Side-chain swaps in a minibinder against 2-C-methyl-D-erythritol 4-phosphate cytidylyltransferase

The target is 2-C-methyl-D-erythritol 4-phosphate cytidylyltransferase from a Marinimicrobia bacterium.

Target sequence: MNIAIILAGGSGTRFKSKIPKQYFKIGNKSIINYTIDSFEKSSQIDKIIIVVDKKYINQVSQENPQHIVVSGGKSRFESSYNGILACPKNCKKVLIHDAARPFVSQEIITSCIEALDNYEAVVTSIQTTDTVIKSKNMEVLQVEDRSQIFLNQTPQGFDYKTILNAHKNRAGSVTDDISLLDLDKTRCKVIKGSKKNIKITTNSDIQFAMNILNQN

Starting minibinder sequence: DDDEEERAFLRRLLENAEEMFREAVRRLRQLLRGADSGTSPEQRRKNLRYAIEQVEWYGFFIQRLREELQ

Predicted structure:
């Protein structure tokens, strides 16, 4: 069983309209609904779990009666863990995806699921096109080799038991789920992402999203 | 400490899951009483199937969370 977990529990970041960004409408539906649709279209996703802030559970459940809705936590780590705990024990593969990334492609979803046949973890990433520097106190310390630097997106995919154990066995906070893994012990593959697979966080991101919708 | 924080986290999740279970049961009762009678027979069958699956899922989720709290 392959499960997609859609994370919509970002309680600390609000759009300018005071509505969380994933509930803002672009075109004829909310950002989160475009995201849900992308996973619904996949023949390789058996169930969708939507993790939302408690105050949006009733709304999202009513709009999505075909999917499981669970509460988020105080952090992305807690919200991700809530979604993972809601998976049945016969779950084999999990994709964890940001609700604010409505333009994930079917090719990316498929590549993530297929690569999990041979890897315990996968991460959707794009290579940086700009020069990257390391800095301290606003002084340049080092110019990095950008050919080895990738910028993470979602989905991030996992063998279910691997990511469940990683959540149970760690202390502290992390910025994404791949960071929970011991990369010395875990085979993790980069899946080629897309510039269109943006996370919508600003008004400029809204304009970019509208341009994507107008192209198709 | 970490164990107590983890148990407090799981208790909060269990409380929310129990509320969602009650909502799922309430929705199932509404459908059995004809709440979606204005839709096609095919859509009504889907709605009923989804409501049954929701009740079963939240029931399983509650059981799992109670086991984790043991």
């Amino acid at each position: 069983m392959n499960i997609a977990i859609i994370l919509a529990g970002g309680s600390g970041t609000r759009f300018k309209s005071k509505i969380p960004k994933q509930y803002f409408k672009i075109g004829n539906k909310s950002i989160i609904n475009y995201t849900i649709d992308s996973f619904e279209k996949s023949s390789q996703i058996d169930k969708i779990i939507i993790v939302v802030d408690k105050k949006y559970i009733n709304q999202v459940s009513q709009e999505n009666p075909q999917h499981i809705v669970v509460s988020g936590g105080k952090s992305r780590f807690e919200s991700s863990y809530n979604g993972i705990l809601a998976c049945p024990k016969n779950c084999k593969k999990v994709l964890i995806h940001d609700a604010a990334r409505p333009f994930v492609s079917q090719e990316i979803i498929t590549s993530c699921i297929e690569a999990l046949d041979n890897y315990e973890a996968v991460v959707t990433s794009i290579q940086t096109t700009d020069t990257v520097i390391k800095s301290k106190n606003m002084e340049v310390l080092q110019v990095e080799d950008r050919s080895q630097i990738f910028l993470n997106q979602t989905p991030q995919g996992f063998d279910y038991k691997t990511i469940l154990n990683a959540h149970k066995n760690r202390a502290g906070s992390v910025t994404d789920d791949i960071s929970l893994l011991d990369l010395d012990k875990t085979r993790c593959k980069v899946i080629k992402g897309s510039k269109k697979n943006i996370k919508i966080t600003t008004n400029s991101d809204i304009q970019f999203a509208m341009n994507i919708l107008n192209q198709n | 400490d970490d164990d107590e924080e983890e148990r407090a986290f799981l208790r909060r999740l269990l409380e929310n899951a129990e509320e969602m279970f009650r909502e799922a049961v309430r929705r199932l009762r509404q459908l059995l009483r004809g709440a979606d009678s204005g839709t096609s027979p095919e859509q009504r069958r889907k709605n009923l199937r989804y409501a049954i699956e929701q009740v079963e899922w939240y029931g399983f989720f509650i059981q799992r969370l109670r086991e984790e709290l043991q």

All structures and binding effects described here are computed predictions rather than measurements.

The first variant, W57Q, replaces a tryptophan in the binder's second helix that rests against target Lys47, Ile68 and Pro88. The swap appears detrimental to predicted binding, and the starting sequence remains the working design. The variant cannot be placed reliably on the target, probably because glutamine lacks the broad ring that covers this largely nonpolar patch.

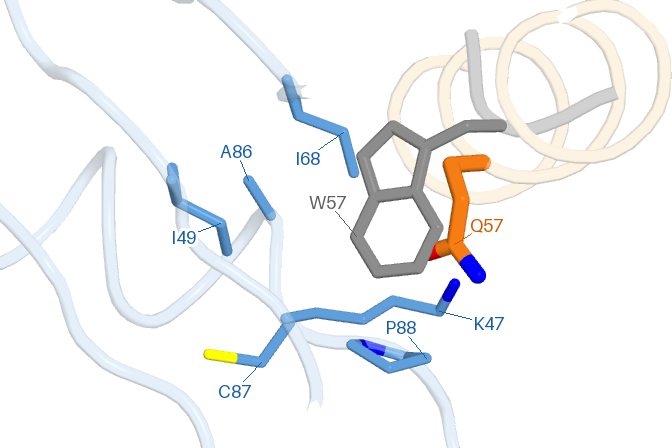
W57Q near target Lys47, Ile68 and Pro88, with the old side chain gray, the new one orange and target residues blue. In every panel, a dashed line is a polar contact in that particular model; a bond that most other predictions lack is treated as absent in the text.

D2A+E53M changes binder Asp2, which grazes target Ala171, and Glu53, which has no consistent partner. The expectation is that the pair greatly strengthens binding, and it enters the working design. Ala2 makes no lasting contact, while Met53 lies against target Gln66 and Ile68. Added nonpolar packing is a plausible reason, although neither swap is tested alone.

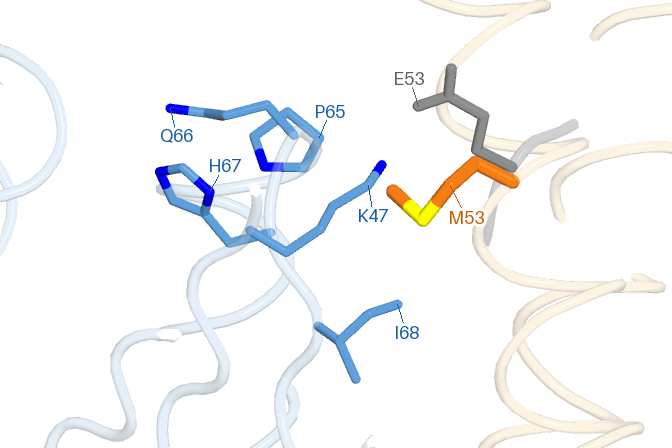
E53M with target Lys47, Gln66 and Ile68.

Q54R replaces a second-helix glutamine that hydrogen-bonds to the target backbone at Pro65 and His67. For this variant, the predicted affinity improves, and the swap is kept. Arg54 bonds to the backbone of target Ser61, Asn64 and His67 and presses against Ser61 and Pro65. Its length and multiple hydrogen-bond donors likely suit the carbonyls exposed where a target helix gives way to a loop.

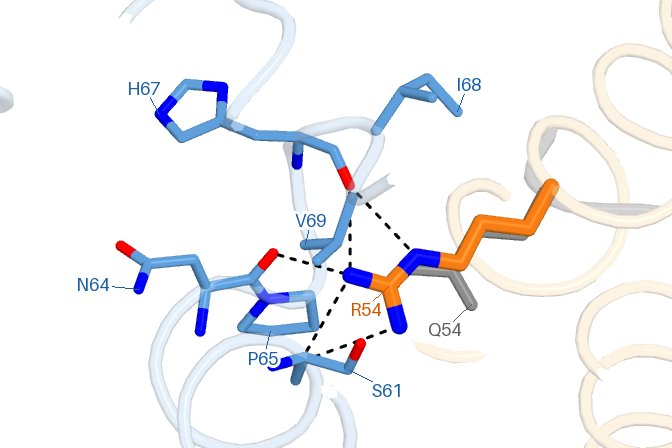
Q54R with target Ser61, Asn64, Pro65 and His67.

R54P puts proline in place of that backbone-bonding arginine. There is reason to expect much weaker binding, so Arg54 stays. No dependable bound arrangement emerges. Proline cannot donate hydrogen bonds and may also distort the binder's second helix.

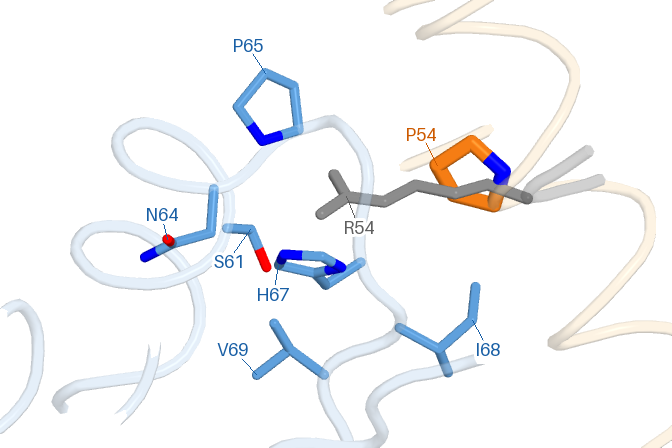
R54P with target Ser61, Asn64, Pro65 and His67.

E6Q alters a first-helix glutamate that only brushes target Tyr81 in the working design. For modelled binding, the swap is detrimental, and it is dropped. Gln6 forms a hydrogen bond to Tyr81, so the contacts do not explain the decline.

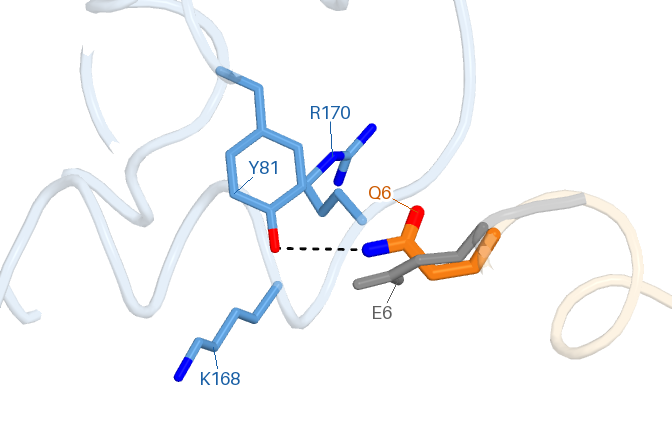
E6Q with target Tyr81, Lys168 and Arg170.

E5R+Y50L+R54L+F61L spans both helices. Binder Glu5 has no regular partner, Tyr50 covers target Pro65 and Gln66, Arg54 bonds to the target backbone, and Phe61 sits against target Val70, Leu85 and Ala86. The change seems to hurt predicted binding badly and is discarded. The modelled complex is too uncertain to assign contacts. Losing two aromatic rings along with the arginine's bonds probably removes too much of the interface, but the individual costs are unknown.

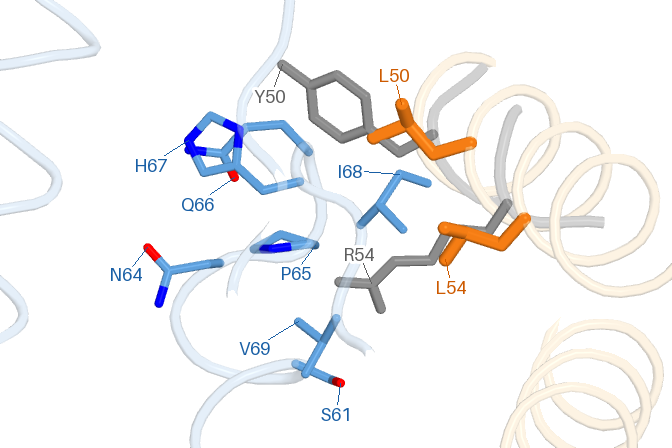
Y50L+R54L with target Ser61, Pro65, Gln66 and His67.

Y50G+Y58F removes the binder ring over target Pro65 and Gln66 and alters Tyr58, which touches target Ile68 and hydrogen-bonds to the Val69 backbone. The pair appears highly detrimental to computed binding and is not kept. Again the binder's placement is unresolved. Glycine offers no side-chain packing and tends to destabilize helices, while phenylalanine lacks tyrosine's hydroxyl, so either swap could contribute.

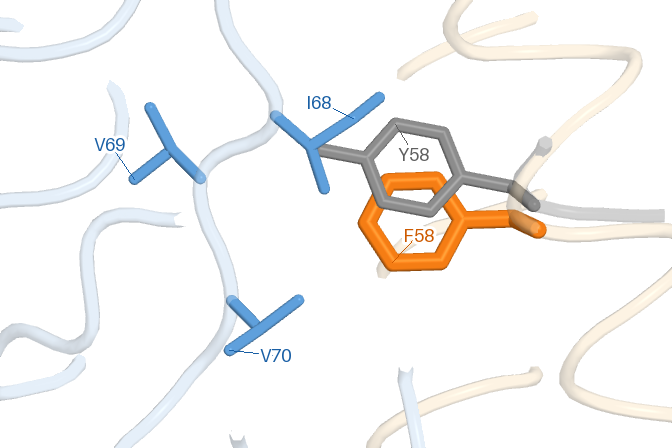
Y58F with target Ile68, Val69 and Val70.

A2I+E6H+L10K+N16T lies wholly in the first helix. Binder Ala2 is unengaged, Glu6 and Leu10 skim target Tyr81 and Leu85 respectively, and Asn16 contacts and hydrogen-bonds to target Lys54 and Ser71. The prediction is that the set strengthens binding, and all four swaps join the working design.

Ile2 now meets target Asn169, and Lys10 lies along target Leu85. His6 fits against target Tyr81 and Lys168 and bonds to the Arg170 backbone, while Thr16 keeps both neighbors but bonds only to Ser71. Elsewhere, binder Arg54 gains a bond to target Ser61, and binder Glu68 loses its salt bridge to target Lys168. Broader first-helix packing may explain the gain, though no single swap can be credited.

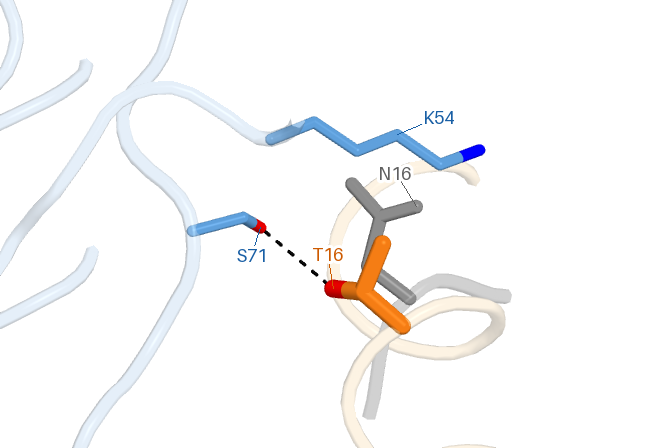
N16T with target Lys54 and Ser71.

H6E+L13I+M53I+F61M reverts the new histidine and changes binder Leu13, beside target Asn82, Met53, on target Ile68, and Phe61, over target Val70, Leu85 and Ala86. For this variant, the computed affinity declines sharply, and the working design stands. Ile13 still reaches Asn82, but Glu6 and Ile53 only graze target Tyr81 and Lys47 respectively, and Met61 misses Leu85. The salt bridge from binder Arg12 to target Glu78 also disappears. Thinner packing on both helices is the likely cause.

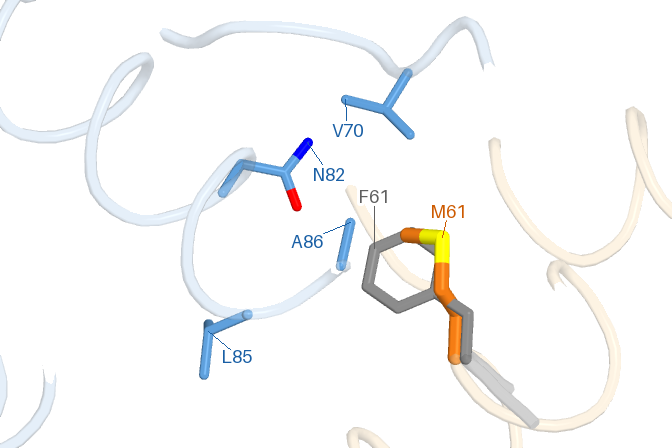
F61M with target Val70, Leu85 and Ala86.

H6E+F9M replaces binder His6, which engages target Tyr81, Lys168 and Arg170, and Phe9, which leans on target Glu78 and Tyr81. There is reason to expect binding that is neither stronger nor weaker, and the pair is not adopted. Glu6 now touches and hydrogen-bonds to Tyr81, Met9 keeps the phenylalanine's partners, and binder Glu68 regains its salt bridge to target Lys168. These contacts may offset the loss of the histidine.

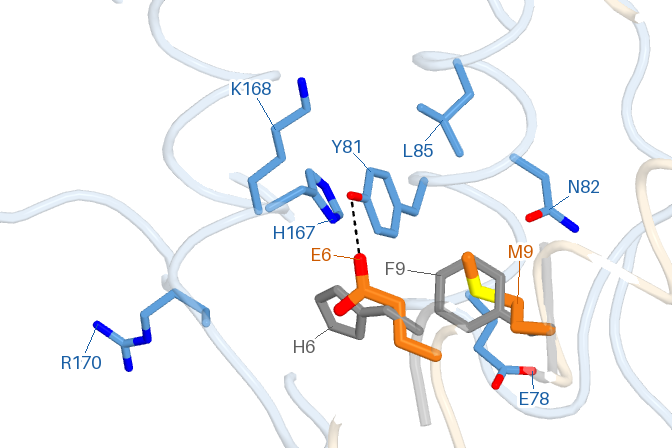
H6E+F9M with target Glu78, Tyr81, Lys168 and Arg170.

F9W+E67Q enlarges the binder ring on target Glu78 and Tyr81 and neutralizes Glu67, which forms a salt bridge with target Lys89. For predicted binding, the pair is detrimental and is set aside. Trp9 adds contact with target Phe77 and a hydrogen bond to Asn82, but Gln67 holds no partner. Binder His6, Lys10 and Arg12 also lose their respective interactions with target Tyr81, Leu85 and Glu78. The larger ring may displace its neighbors, though its effect is not separated from that of E67Q.

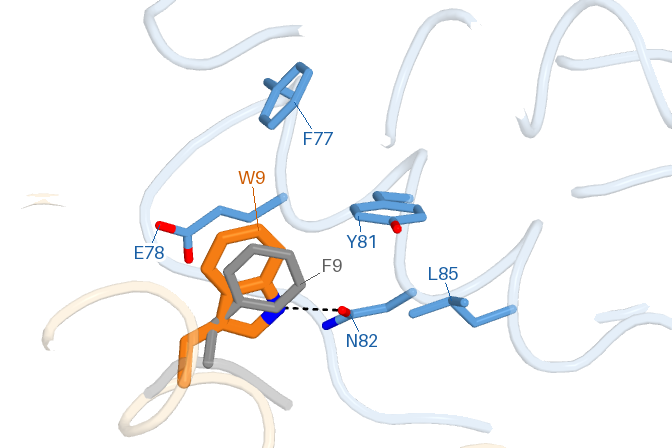
F9W with target Phe77, Glu78, Tyr81 and Asn82.

L13M+R54E changes binder Leu13, next to target Asn82, and Arg54, which now bonds to the target backbone at Ser61, Asn64, Pro65 and His67. The expectation is that the pair greatly weakens binding, so neither swap is retained. Met13 keeps Asn82 and adds target Gly72, whereas Glu54 scarcely reaches target Ser61 and Ile68. A carboxylate cannot donate hydrogen bonds to backbone carbonyls, which plausibly contributes to the loss.

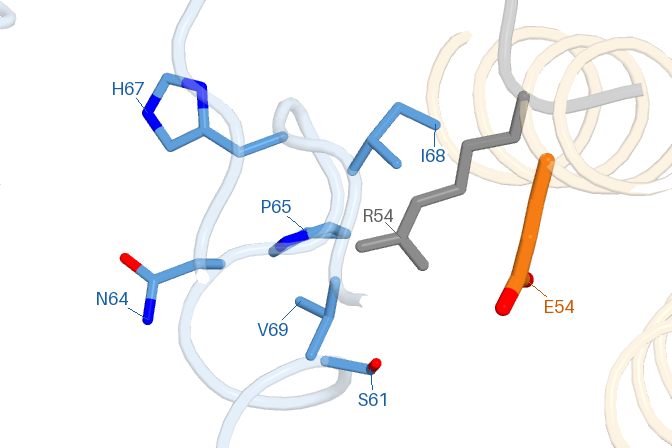
R54E with target Ser61, Asn64, Pro65, His67 and Ile68.

R54N exchanges the same backbone-bonding arginine for a short, neutral amide. For this variant, the modelled affinity declines, and Arg54 remains. Asn54 bonds only to the backbone of target Pro65. Together with the earlier glutamine comparison, this suggests that a donor alone is not enough and that arginine's reach or charge matters too.

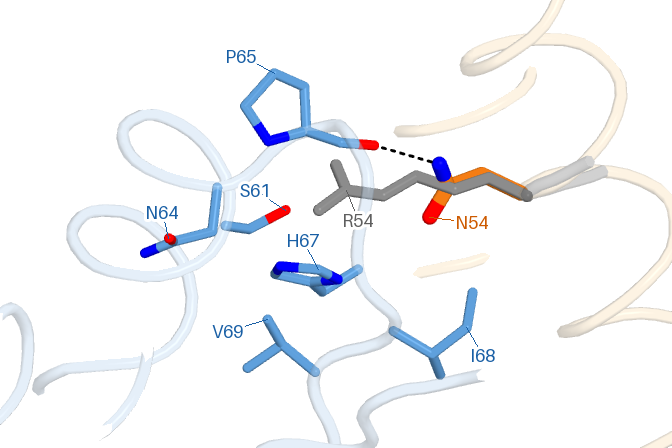
R54N with target Ser61, Asn64, Pro65 and His67.

Y58Q replaces the binder tyrosine that rests on target Ile68 and bonds to the Val69 backbone. There is reason to expect weaker binding, and Tyr58 is kept. Gln58 makes only glancing contact with Val69, and binder Thr16 loses its bond to target Ser71. The rigid ring probably supplies packing while holding its hydroxyl at a distance that glutamine cannot match.

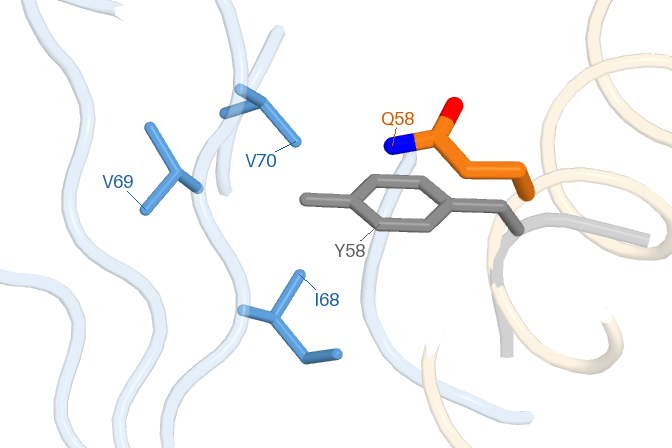
Y58Q with target Ile68, Val69 and Val70.

E19D shortens a first-helix glutamate in marginal contact with target Lys54. For computed binding, the swap is neutral, and the working design keeps Glu19. Asp19 has no persistent target partner, which suggests that the original contact contributes little.

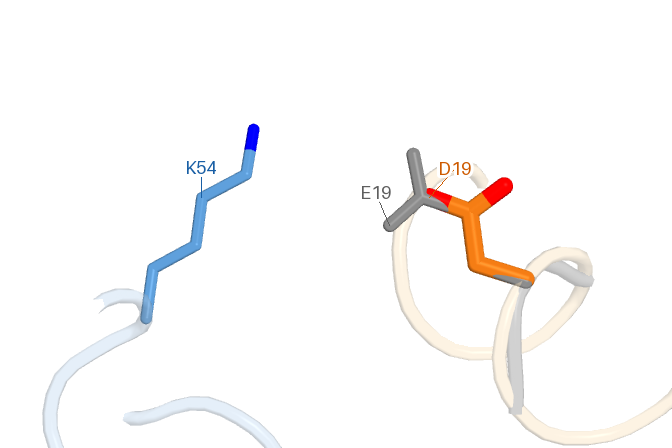
E19D with target Lys54.

H6Y+Y50S changes binder His6, beside target Tyr81, Lys168 and Arg170, and Tyr50, over target Pro65 and Gln66. The change seems to hurt predicted binding severely and is not carried forward. Tyr6 meets target Phe77 and Tyr81 but lacks the bond to Arg170, and Ser50 hardly reaches Pro65 and Gln66. Uncovering that loop may be costly, as in the other variants lacking Tyr50, although each of them also carries other swaps.

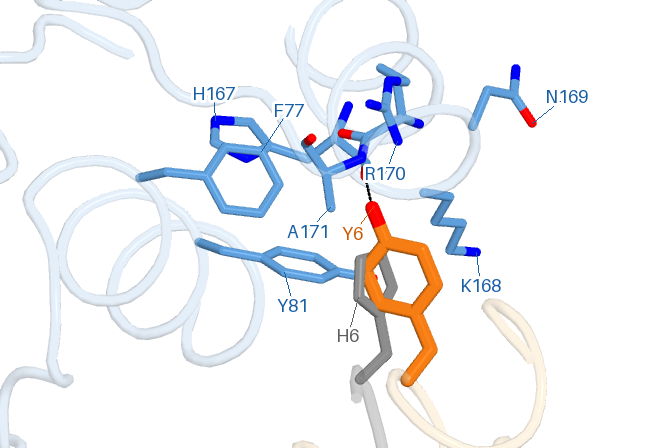
H6Y with target Phe77, Tyr81, Lys168 and Arg170.

F9P+E67S removes the binder ring on target Glu78 and Tyr81 and the acid paired with target Lys89. The pair appears inconsequential for predicted binding, leaving the working design unchanged. Pro9 retains only Glu78 and Ser67 is unengaged, while binder His6 gains contact with target Phe77 and a bond to the His167 backbone. Those gains may compensate, and neither the ring nor the salt bridge looks essential.

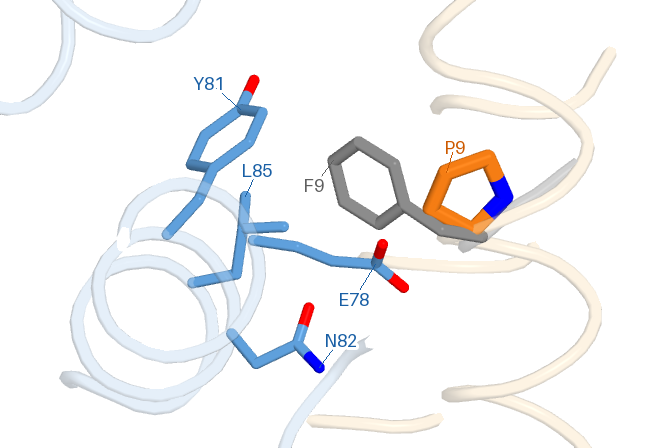
F9P with target Glu78, Tyr81, Asn82 and Leu85.

The best design overall carries D2I+E6H+L10K+N16T+E53M+Q54R relative to the start. It is predicted to bind far better than the starting design, and its interface is modelled with confidence.

Final sequence: DIDEEHRAFKRRLLETAEEMFREAVRRLRQLLRGADSGTSPEQRRKNLRYAIMRVEWYGFFIQRLREELQ

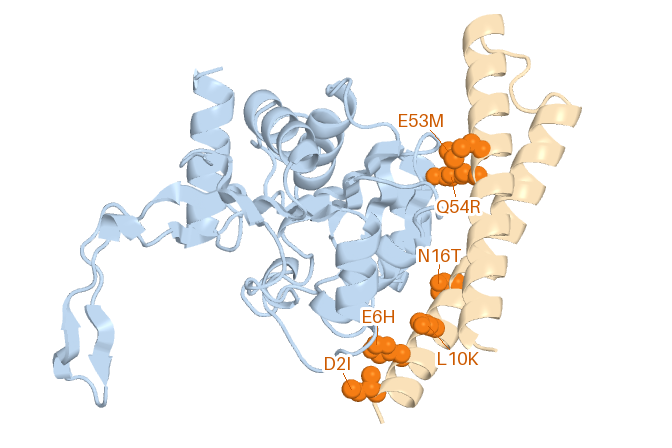
The final complex, with the target pale blue, the binder pale orange and side chains that differ from the start as orange spheres.

The predictions favor a binder whose second helix combines broad packing with hydrogen bonds to the target backbone. Single swaps give the clearest support for a long, positively charged donor at Arg54, facing target Ser61 to His67, a large ring at Trp57, against target Ile68 and Pro88, and a hydroxyl-bearing ring at Tyr58, reaching target Val69. Combined swaps suggest keeping aromatic Tyr50 over target Pro65 and Gln66, flexible, nonpolar Met53 on target Ile68, and aromatic Phe61 against target Val70, Leu85 and Ala86.

On the binder's first helix, the predictions favor Ile2, His6, Lys10 and Thr16 as a group that adds packing and supplies hydrogen bonds. Binder positions 9, 19 and 67 tolerate some change, although the variant with tryptophan at 9 fares worse, as does the one with glutamine at 6. The predictions chiefly disfavor proline, an acid or a shorter side chain at binder position 54, and the replacement of the rings at 50, 57, 58 and 61 with smaller residues.